# Side-chain replacements in a minibinder against an SH3b domain-containing protein

The target was an SH3b domain-containing protein from Sphingomonadaceae.

Target sequence: MTRWAVLLLMLAAPAAAQEAEDVQYWASISSGEALMRTGPGKTYPATWKYQRRDLPVRITQRYDNWRKITDPDGETGWMAVALLSERRTGMIRGDEAVPLYVTPDFEAPIRYRAEPGVVGKLDECNGTFCLMVMDDSRDGWVSQDVLWGVDPGETFE

Starting binder sequence: SYEEEVRKLLEEIMPILLESLEKGKSVEEFKKLAEEAAKKSKVNEKDKKEILKEVAKRYAISKKGIKIALLFQ

Modelled complex:
Amino acid sequence: MTRWAVLLLMLAAPAAAQEAEDVQYWASISSGEALMRTGPGKTYPATWKYQRRDLPVRITQRYDNWRKITDPDGETGWMAVALLSERRTGMIRGDEAVPLYVTPDFEAPIRYRAEPGVVGKLDECNGTFCLMVMDDSRDGWVSQDVLWGVDPGETFE
Amino acid sequence: SYEEEVRKLLEEIMPILLESLEKGKSVEEFKKLAEEAAKKSKVNEKDKKEILKEVAKRYAISKKGIKIALLFQ
Repeated sequence: MTRWAVLLLMLAAPAAAQEAEDVQYWASISSGEALMRTGPGKTYPATWKYQRRDLPVRITQRYDNWRKITDPDGETGWMAVALLSERRTGMIRGDEAVPLYVTPDFEAPIRYRAEPGVVGKLDECNGTFCLMVMDDSRDGWVSQDVLWGVDPGETFE
Repeated sequence: SYEEEVRKLLEEIMPILLESLEKGKSVEEFKKLAEEAAKKSKVNEKDKKEILKEVAKRYAISKKGIKIALLFQ
């Protein structure tokens, strides 16, 4: 990497992982504005400002009141736990609209189609489909394969 | 230091990025504005080109409306 690219990337200073704990769970951003930082603390520079409440993120480390997150584009960094929620949300992946079904079945009637980047609450996942609820209260069953925010085969109610 | 000169350049570009997002400027329009601001910088020309390329990529990402790049605030 060049020196300027290193400067931009070196803001992801090694989180001194003495007390950092490896974890793996889904969370969502609970604020309309949230900073991602290069390390677990307010003294670390911010690299991204998120403007998307309920954006699903993967949590991969915990250090004090800080969480290491991965976003839908694969960007990683640290966020204060106060800006995160364990509320389960999902985001439509890919480059084309996907069907949301009346029931959790690929042969069921399609109720809606959702564009890539649409975020909604995941009320239930059965291992193949999640019930996704959007802000305008429209809902439908969507394949887990096209979601960011849920593990393959994951179930919950 | 040279690292400070890089930081100064990024600090100069940051308000341009924010204004460009507000006004809906294209990536090419933003890049031209950032290039103009970079003319005064003491960062060498090779590094300027690489920085401007990276900043333009981050501008394009920022236009998607999910997150805004922060260039060392």

All structures and binding outcomes described here were predicted by computation, and none was measured in a laboratory.

## Step 1: Y2E

Y2E, in the binder's first helix, left predicted binding about the same. The tyrosine had no stable contact with the target, whereas the glutamate formed a salt bridge with target R3. This charge pair brought no evident gain, so the starting design remained the parent, the best design so far on which each step was built.

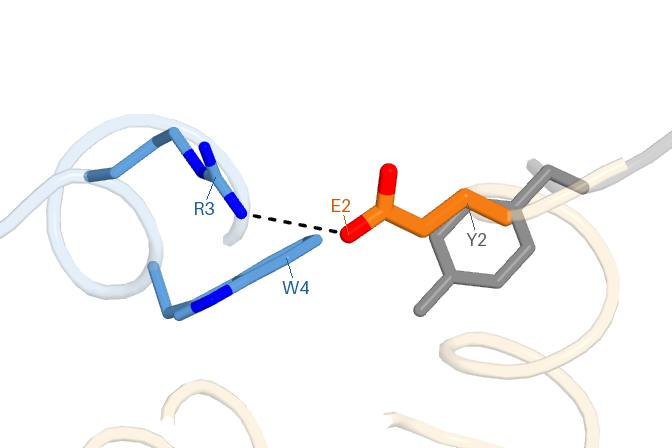
Y2E near target R3 and W4, with the old side chain in gray, the new one in orange and target residues in blue. Dashes in these pictures mark polar contacts in a single prediction; the description keeps to bonds found in a majority of the models.

## Step 2: R58V+L70I

R58V+L70I was strongly disfavored by the calculation and was dropped. In the parent, R58 of helix 3 rested against target W48. Binder L70, in the terminal loop, lay along target A46 through K49 and shared a backbone hydrogen bond with T47. The variant could not be placed reliably on the target. Either β-branched replacement may have spoiled the fit around W48.

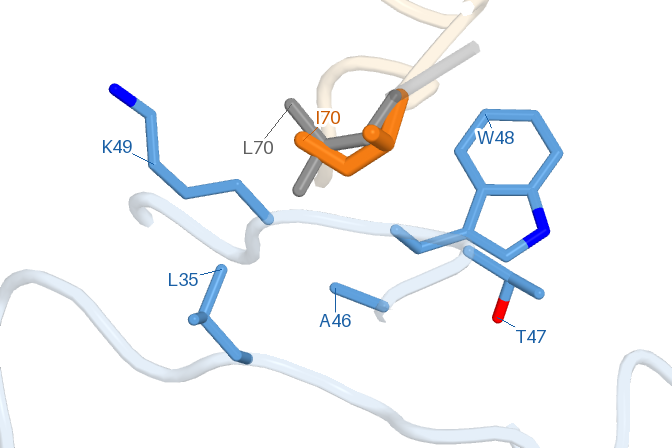
L70I with target L35, A46, T47, W48 and K49.

## Step 3: E54L+I61A

The helix 3 pair E54L+I61A was predicted to bind far worse than the parent. Binder position 54 made no lasting contact in either form. A61 still touched target W48, and binder R58 gained a hydrogen bond to the target T47 backbone. Alanine probably covered less of the tryptophan ring than isoleucine had, although E54L may also have contributed.

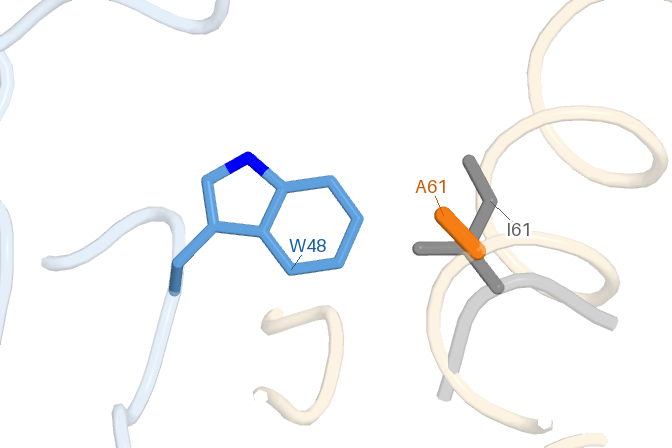
I61A beside target W48.

## Step 4: L10V+F72G

L10V+F72G, in helix 1 and the terminal loop, was heavily disfavored. Neither position engaged the target steadily before or after, yet the binder shifted. Its R58 and I61 left target W48, while its L21 and K57 reached target R113 and R138, respectively. The larger original side chains may have supported the binder's own structure and thereby its placement.

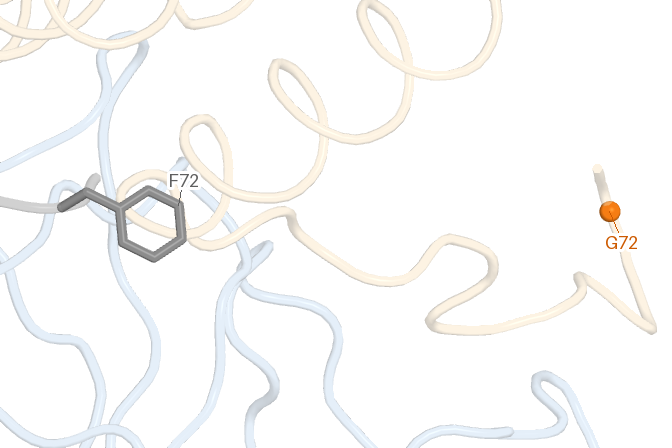
F72G, with the old binder superimposed on the new pose.

## Step 5: I61L

I61L, in helix 3, was predicted to bind better and became the parent. Isoleucine had packed against target W48 alone, while leucine also reached D73 and E75. Binder K64 gained a salt bridge with target D73, and binder R58 and Q73 formed hydrogen bonds to the target backbone at T47 and A46, respectively. The two side chains are equal in size, so moving the branch point away from the backbone probably improved the fit.

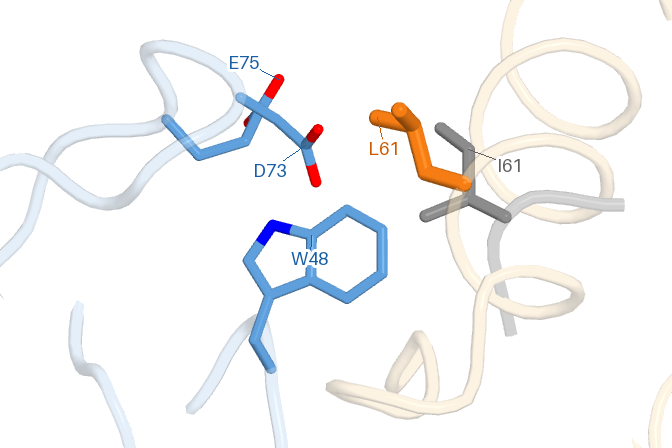
I61L with target W48, D73 and E75.

## Step 6: K57G+I68V

The calculation disfavored K57G+I68V, and the parent stood. Glycine removed a marginal contact between helix 3 and target E75. In the binder's strand, V68 kept the backbone hydrogen bond with target K49 but no longer packed against Q51. The hydrogen bonds from binder R58 and Q73 also disappeared. Reduced packing and glycine's tendency to loosen helices were both plausible causes.

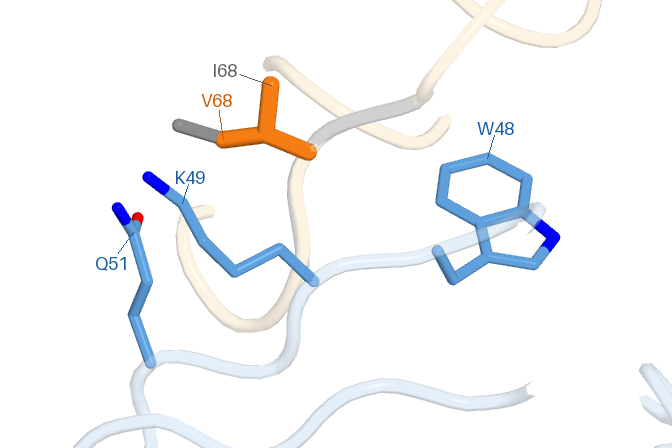
I68V with target W48, K49 and Q51.

## Step 7: E11Q+K57R

E11Q+K57R was favored by the calculation, and both replacements were carried forward. Position 11, in helix 1, had no persistent target contact either way. Where binder K57 had only grazed target E75, R57 formed a salt bridge with it. Arginine's longer reach and broad charged group were the likelier source of the gain, though K57R was not tested alone.

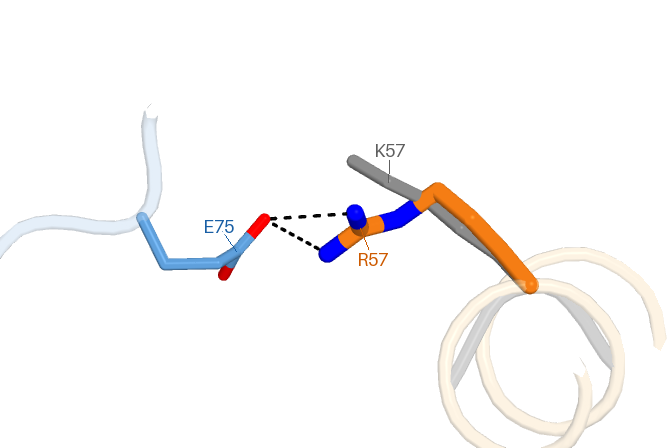
K57R beside target E75.

## Step 8: R57K+L61K

With R57K+L61K, both in helix 3, the design was predicted to bind much worse. Binder position 57 lost its salt bridge with target E75, and K61 took up that partner while still touching target W48. Binder R58 lost its hydrogen bond to target T47. The relocated salt bridge apparently could not make up for removing the arginine and the leucine.

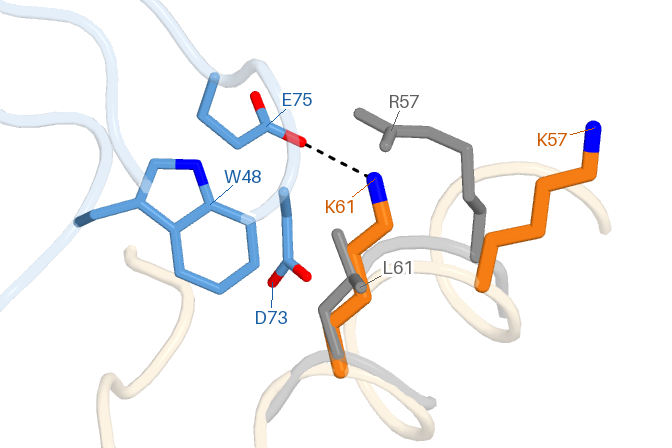
L61K and R57K with target W48, D73 and E75.

## Step 9: R57Y

The single replacement R57Y was disfavored and was not kept. Tyrosine still reached target E75 from helix 3, but through a hydrogen bond in place of the salt bridge. This suggested that a neutral donor served that carboxylate less well than arginine's positive charge did.

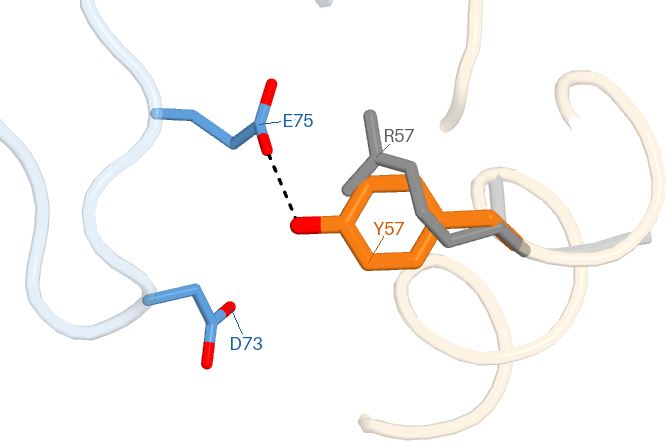
R57Y with target D73 and E75.

## Step 10: A34V+L61K

A34V+L61K was predicted to bind far worse. Position 34, in helix 2, gained no regular contact with the target. Binder K61 packed against target W48 and D73 and paired with E75, but binder R58 again lost its bond to target T47. Two large losses sharing L61K pointed to a preference for a nonpolar side chain here, although neither isolated it.

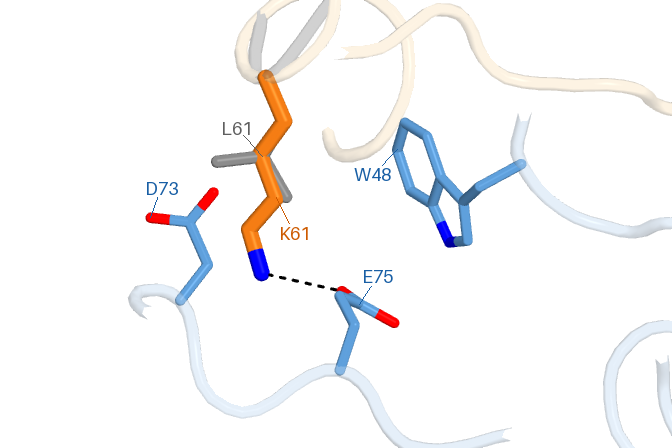
L61K with target W48, D73 and E75, the old binder overlaid on the new pose.

## Step 11: R58V+K67L

The calculation strongly disfavored R58V+K67L and gave no dependable arrangement of the complex. In the parent, the strand residue K67 lay against target W48 and Y50 and formed salt bridges with D71 and D73, while binder R58 contacted target T47 and W48. Lysine and arginine can pack through their long stems and bond through their tips. The shorter nonpolar replacements lacked those tips, which may explain the loss.

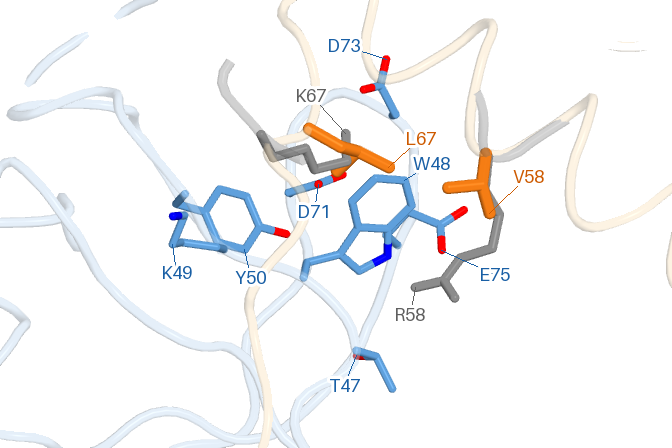
K67L and R58V on the parent's pose, near target T47, W48, Y50, D71 and D73.

## Step 12: K64Y

K64Y, late in helix 3, was predicted to bind worse. The lysine had formed a salt bridge with target D73, and the tyrosine found no steady partner. Aromatic bulk appeared to be a poor substitute for positive charge beside this acidic loop, and K64 was retained.

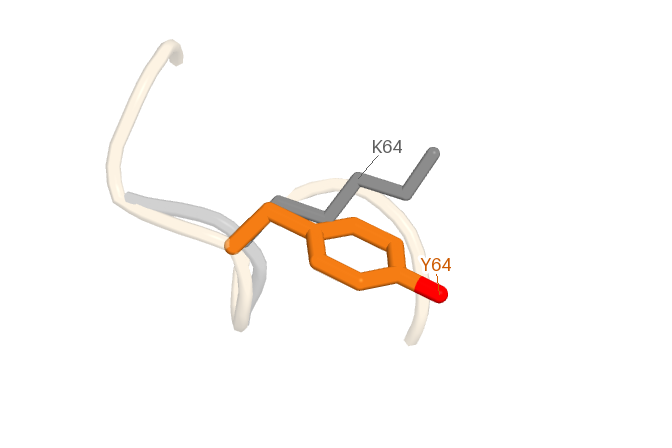
K64Y, with the old binder aligned to the new pose.

## Step 13: Q73F

Q73F, at the binder's C-terminus, was neither favored nor disfavored, and the parent was unchanged. The glutamine had rested on target P45, whereas the phenylalanine made no consistent contact. This terminal packing therefore seemed to contribute little.

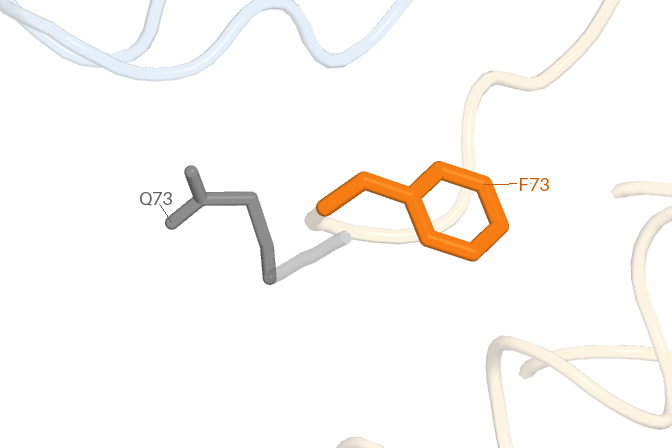
Q73F, with the old binder superimposed on the new pose.

## Step 14: R57N+I66M

R57N+I66M was disfavored by the calculation. In the loop before the binder's strand, M66 kept the backbone hydrogen bond with target Q51 and the packing against L55, and added R52 and P72. Binder D47, E50 and E54 also picked up target R3, W4 and A5, respectively. However, the short, neutral N57 lost the salt bridge with target E75, which may have outweighed these additions.

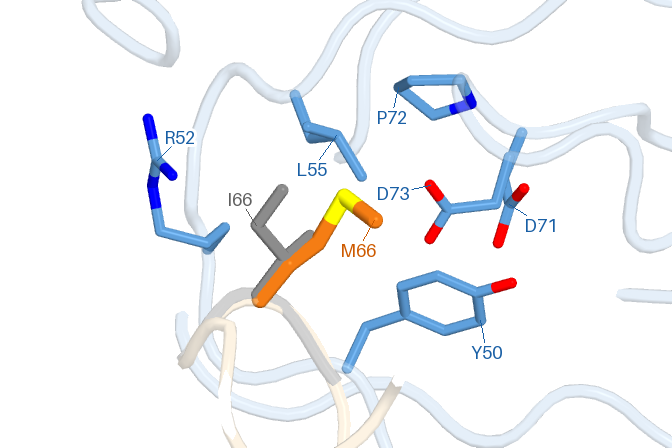
I66M near target R52, L55 and P72, the old binder overlaid on the new pose.

## Step 15: L61I+K64E

L61I+K64E was predicted to bind much worse, and its position on the target was uncertain. The pair undid the favorable leucine replacement beside target W48 and put a negative charge where binder K64 had paired with target D73. Poorer packing and charge repulsion may both have acted on helix 3.

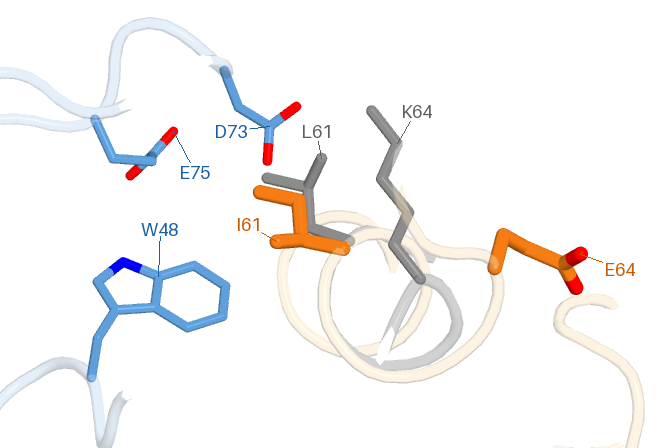
L61I and K64E on the parent's pose, with target W48, D73 and E75.

## Step 16: L61M

The calculation disfavored L61M, so leucine stayed in helix 3. Methionine touched the same target residues, W48, D73 and E75, and the contacts thus did not explain the difference. Its more flexible, unbranched chain may have fitted less snugly.

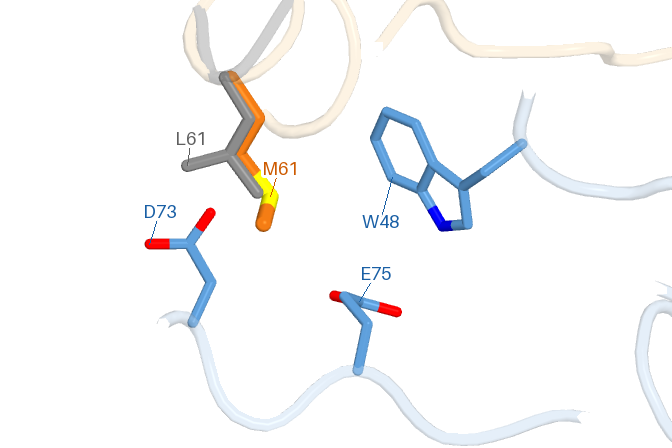
L61M with target W48, D73 and E75, the old binder aligned to the new pose.

## Step 17: M14Q+I66W

M14Q+I66W was predicted to bind better, and this variant became the parent. Position 14, in helix 1, had no stable target contact before or after. Binder W66 preserved the backbone hydrogen bond with target Q51 and extended the loop's packing from L55 to Y50, R52, D71, P72, D73 and M91. The broad indole ring probably covered a surface that isoleucine had left open, though a contribution from M14Q could not be excluded.

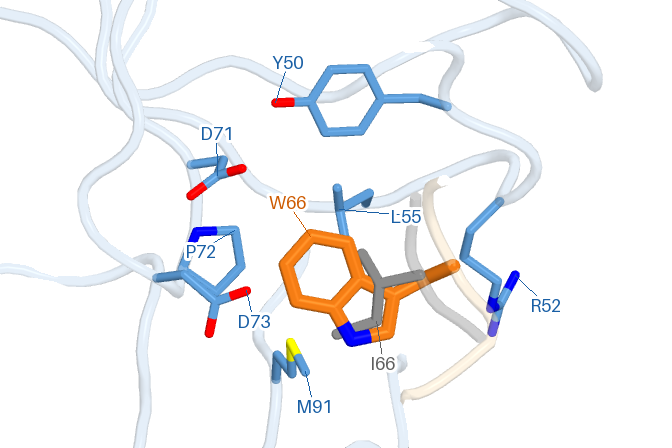
I66W with target Y50, R52, L55, D71, P72, D73 and M91, the old binder overlaid on the new pose.

## Step 18: E50I

E50I, in helix 3, made no appreciable difference to predicted binding and was not adopted. The glutamate had lacked a steady partner, and the isoleucine packed against target W4. As in step 1, a new contact near the target's N-terminus brought no clear benefit.

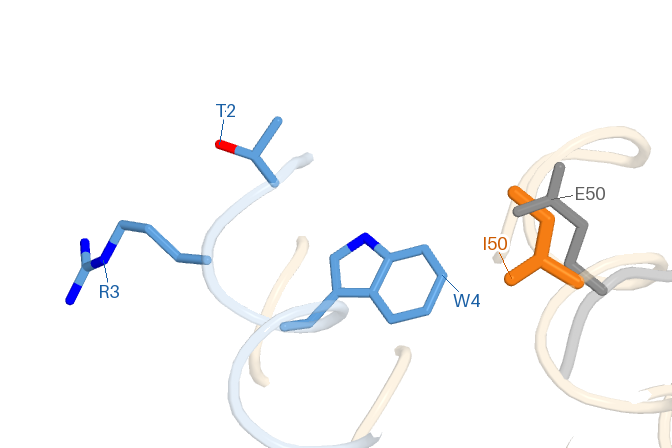
E50I with target T2, R3 and W4.

## The final design: E11Q+M14Q+K57R+I61L+I66W

The best design came from step 17 and included the replacements kept in steps 5 and 7. It was predicted to bind far better than the starting design, and its interface was modelled with confidence.

Final binder sequence: SYEEEVRKLLQEIQPILLESLEKGKSVEEFKKLAEEAAKKSKVNEKDKKEILKEVARRYALSKKGWKIALLFQ

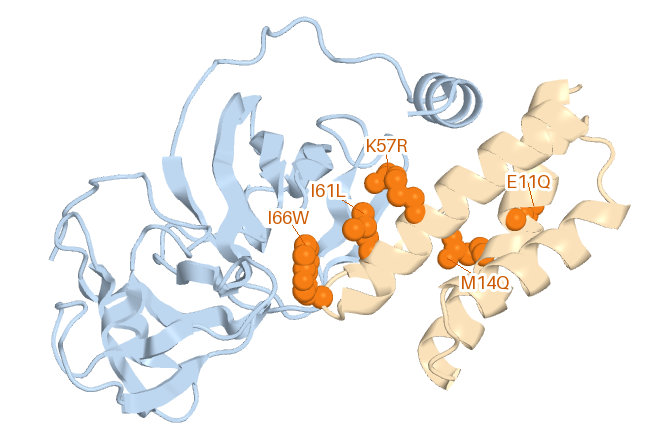
The final complex, with the target in pale blue, the binder in pale orange and side chains that differ from the start as orange spheres.

## What the predictions favored against this target

The favored interface ran along target T47 to Q51, held by backbone hydrogen bonds from binder positions 66, 68 and 70. Target W48 was central, contacted by binder R58, L61, K67, A69 and L70. At binder position 61, leucine was preferred to isoleucine and methionine, and pairs containing alanine or lysine there fared much worse. Paired replacements also supported a large aromatic at 66 and keeping I68 and L70.

The target's acidic stretch was best matched by positive side chains: binder R57 with target E75, K64 with D73, and K67 with D71 and D73. Single replacements supported R57 and K64 directly, whereas K67 and R58 were changed only in pairs.

The predictions argued against neutralizing or reversing these charges and against shortening the side chains around target W48. They also disfavored shrinking binder L10 and F72 together, even though neither held the target directly. Added contacts with the target's N-terminal residues offered no evident advantage.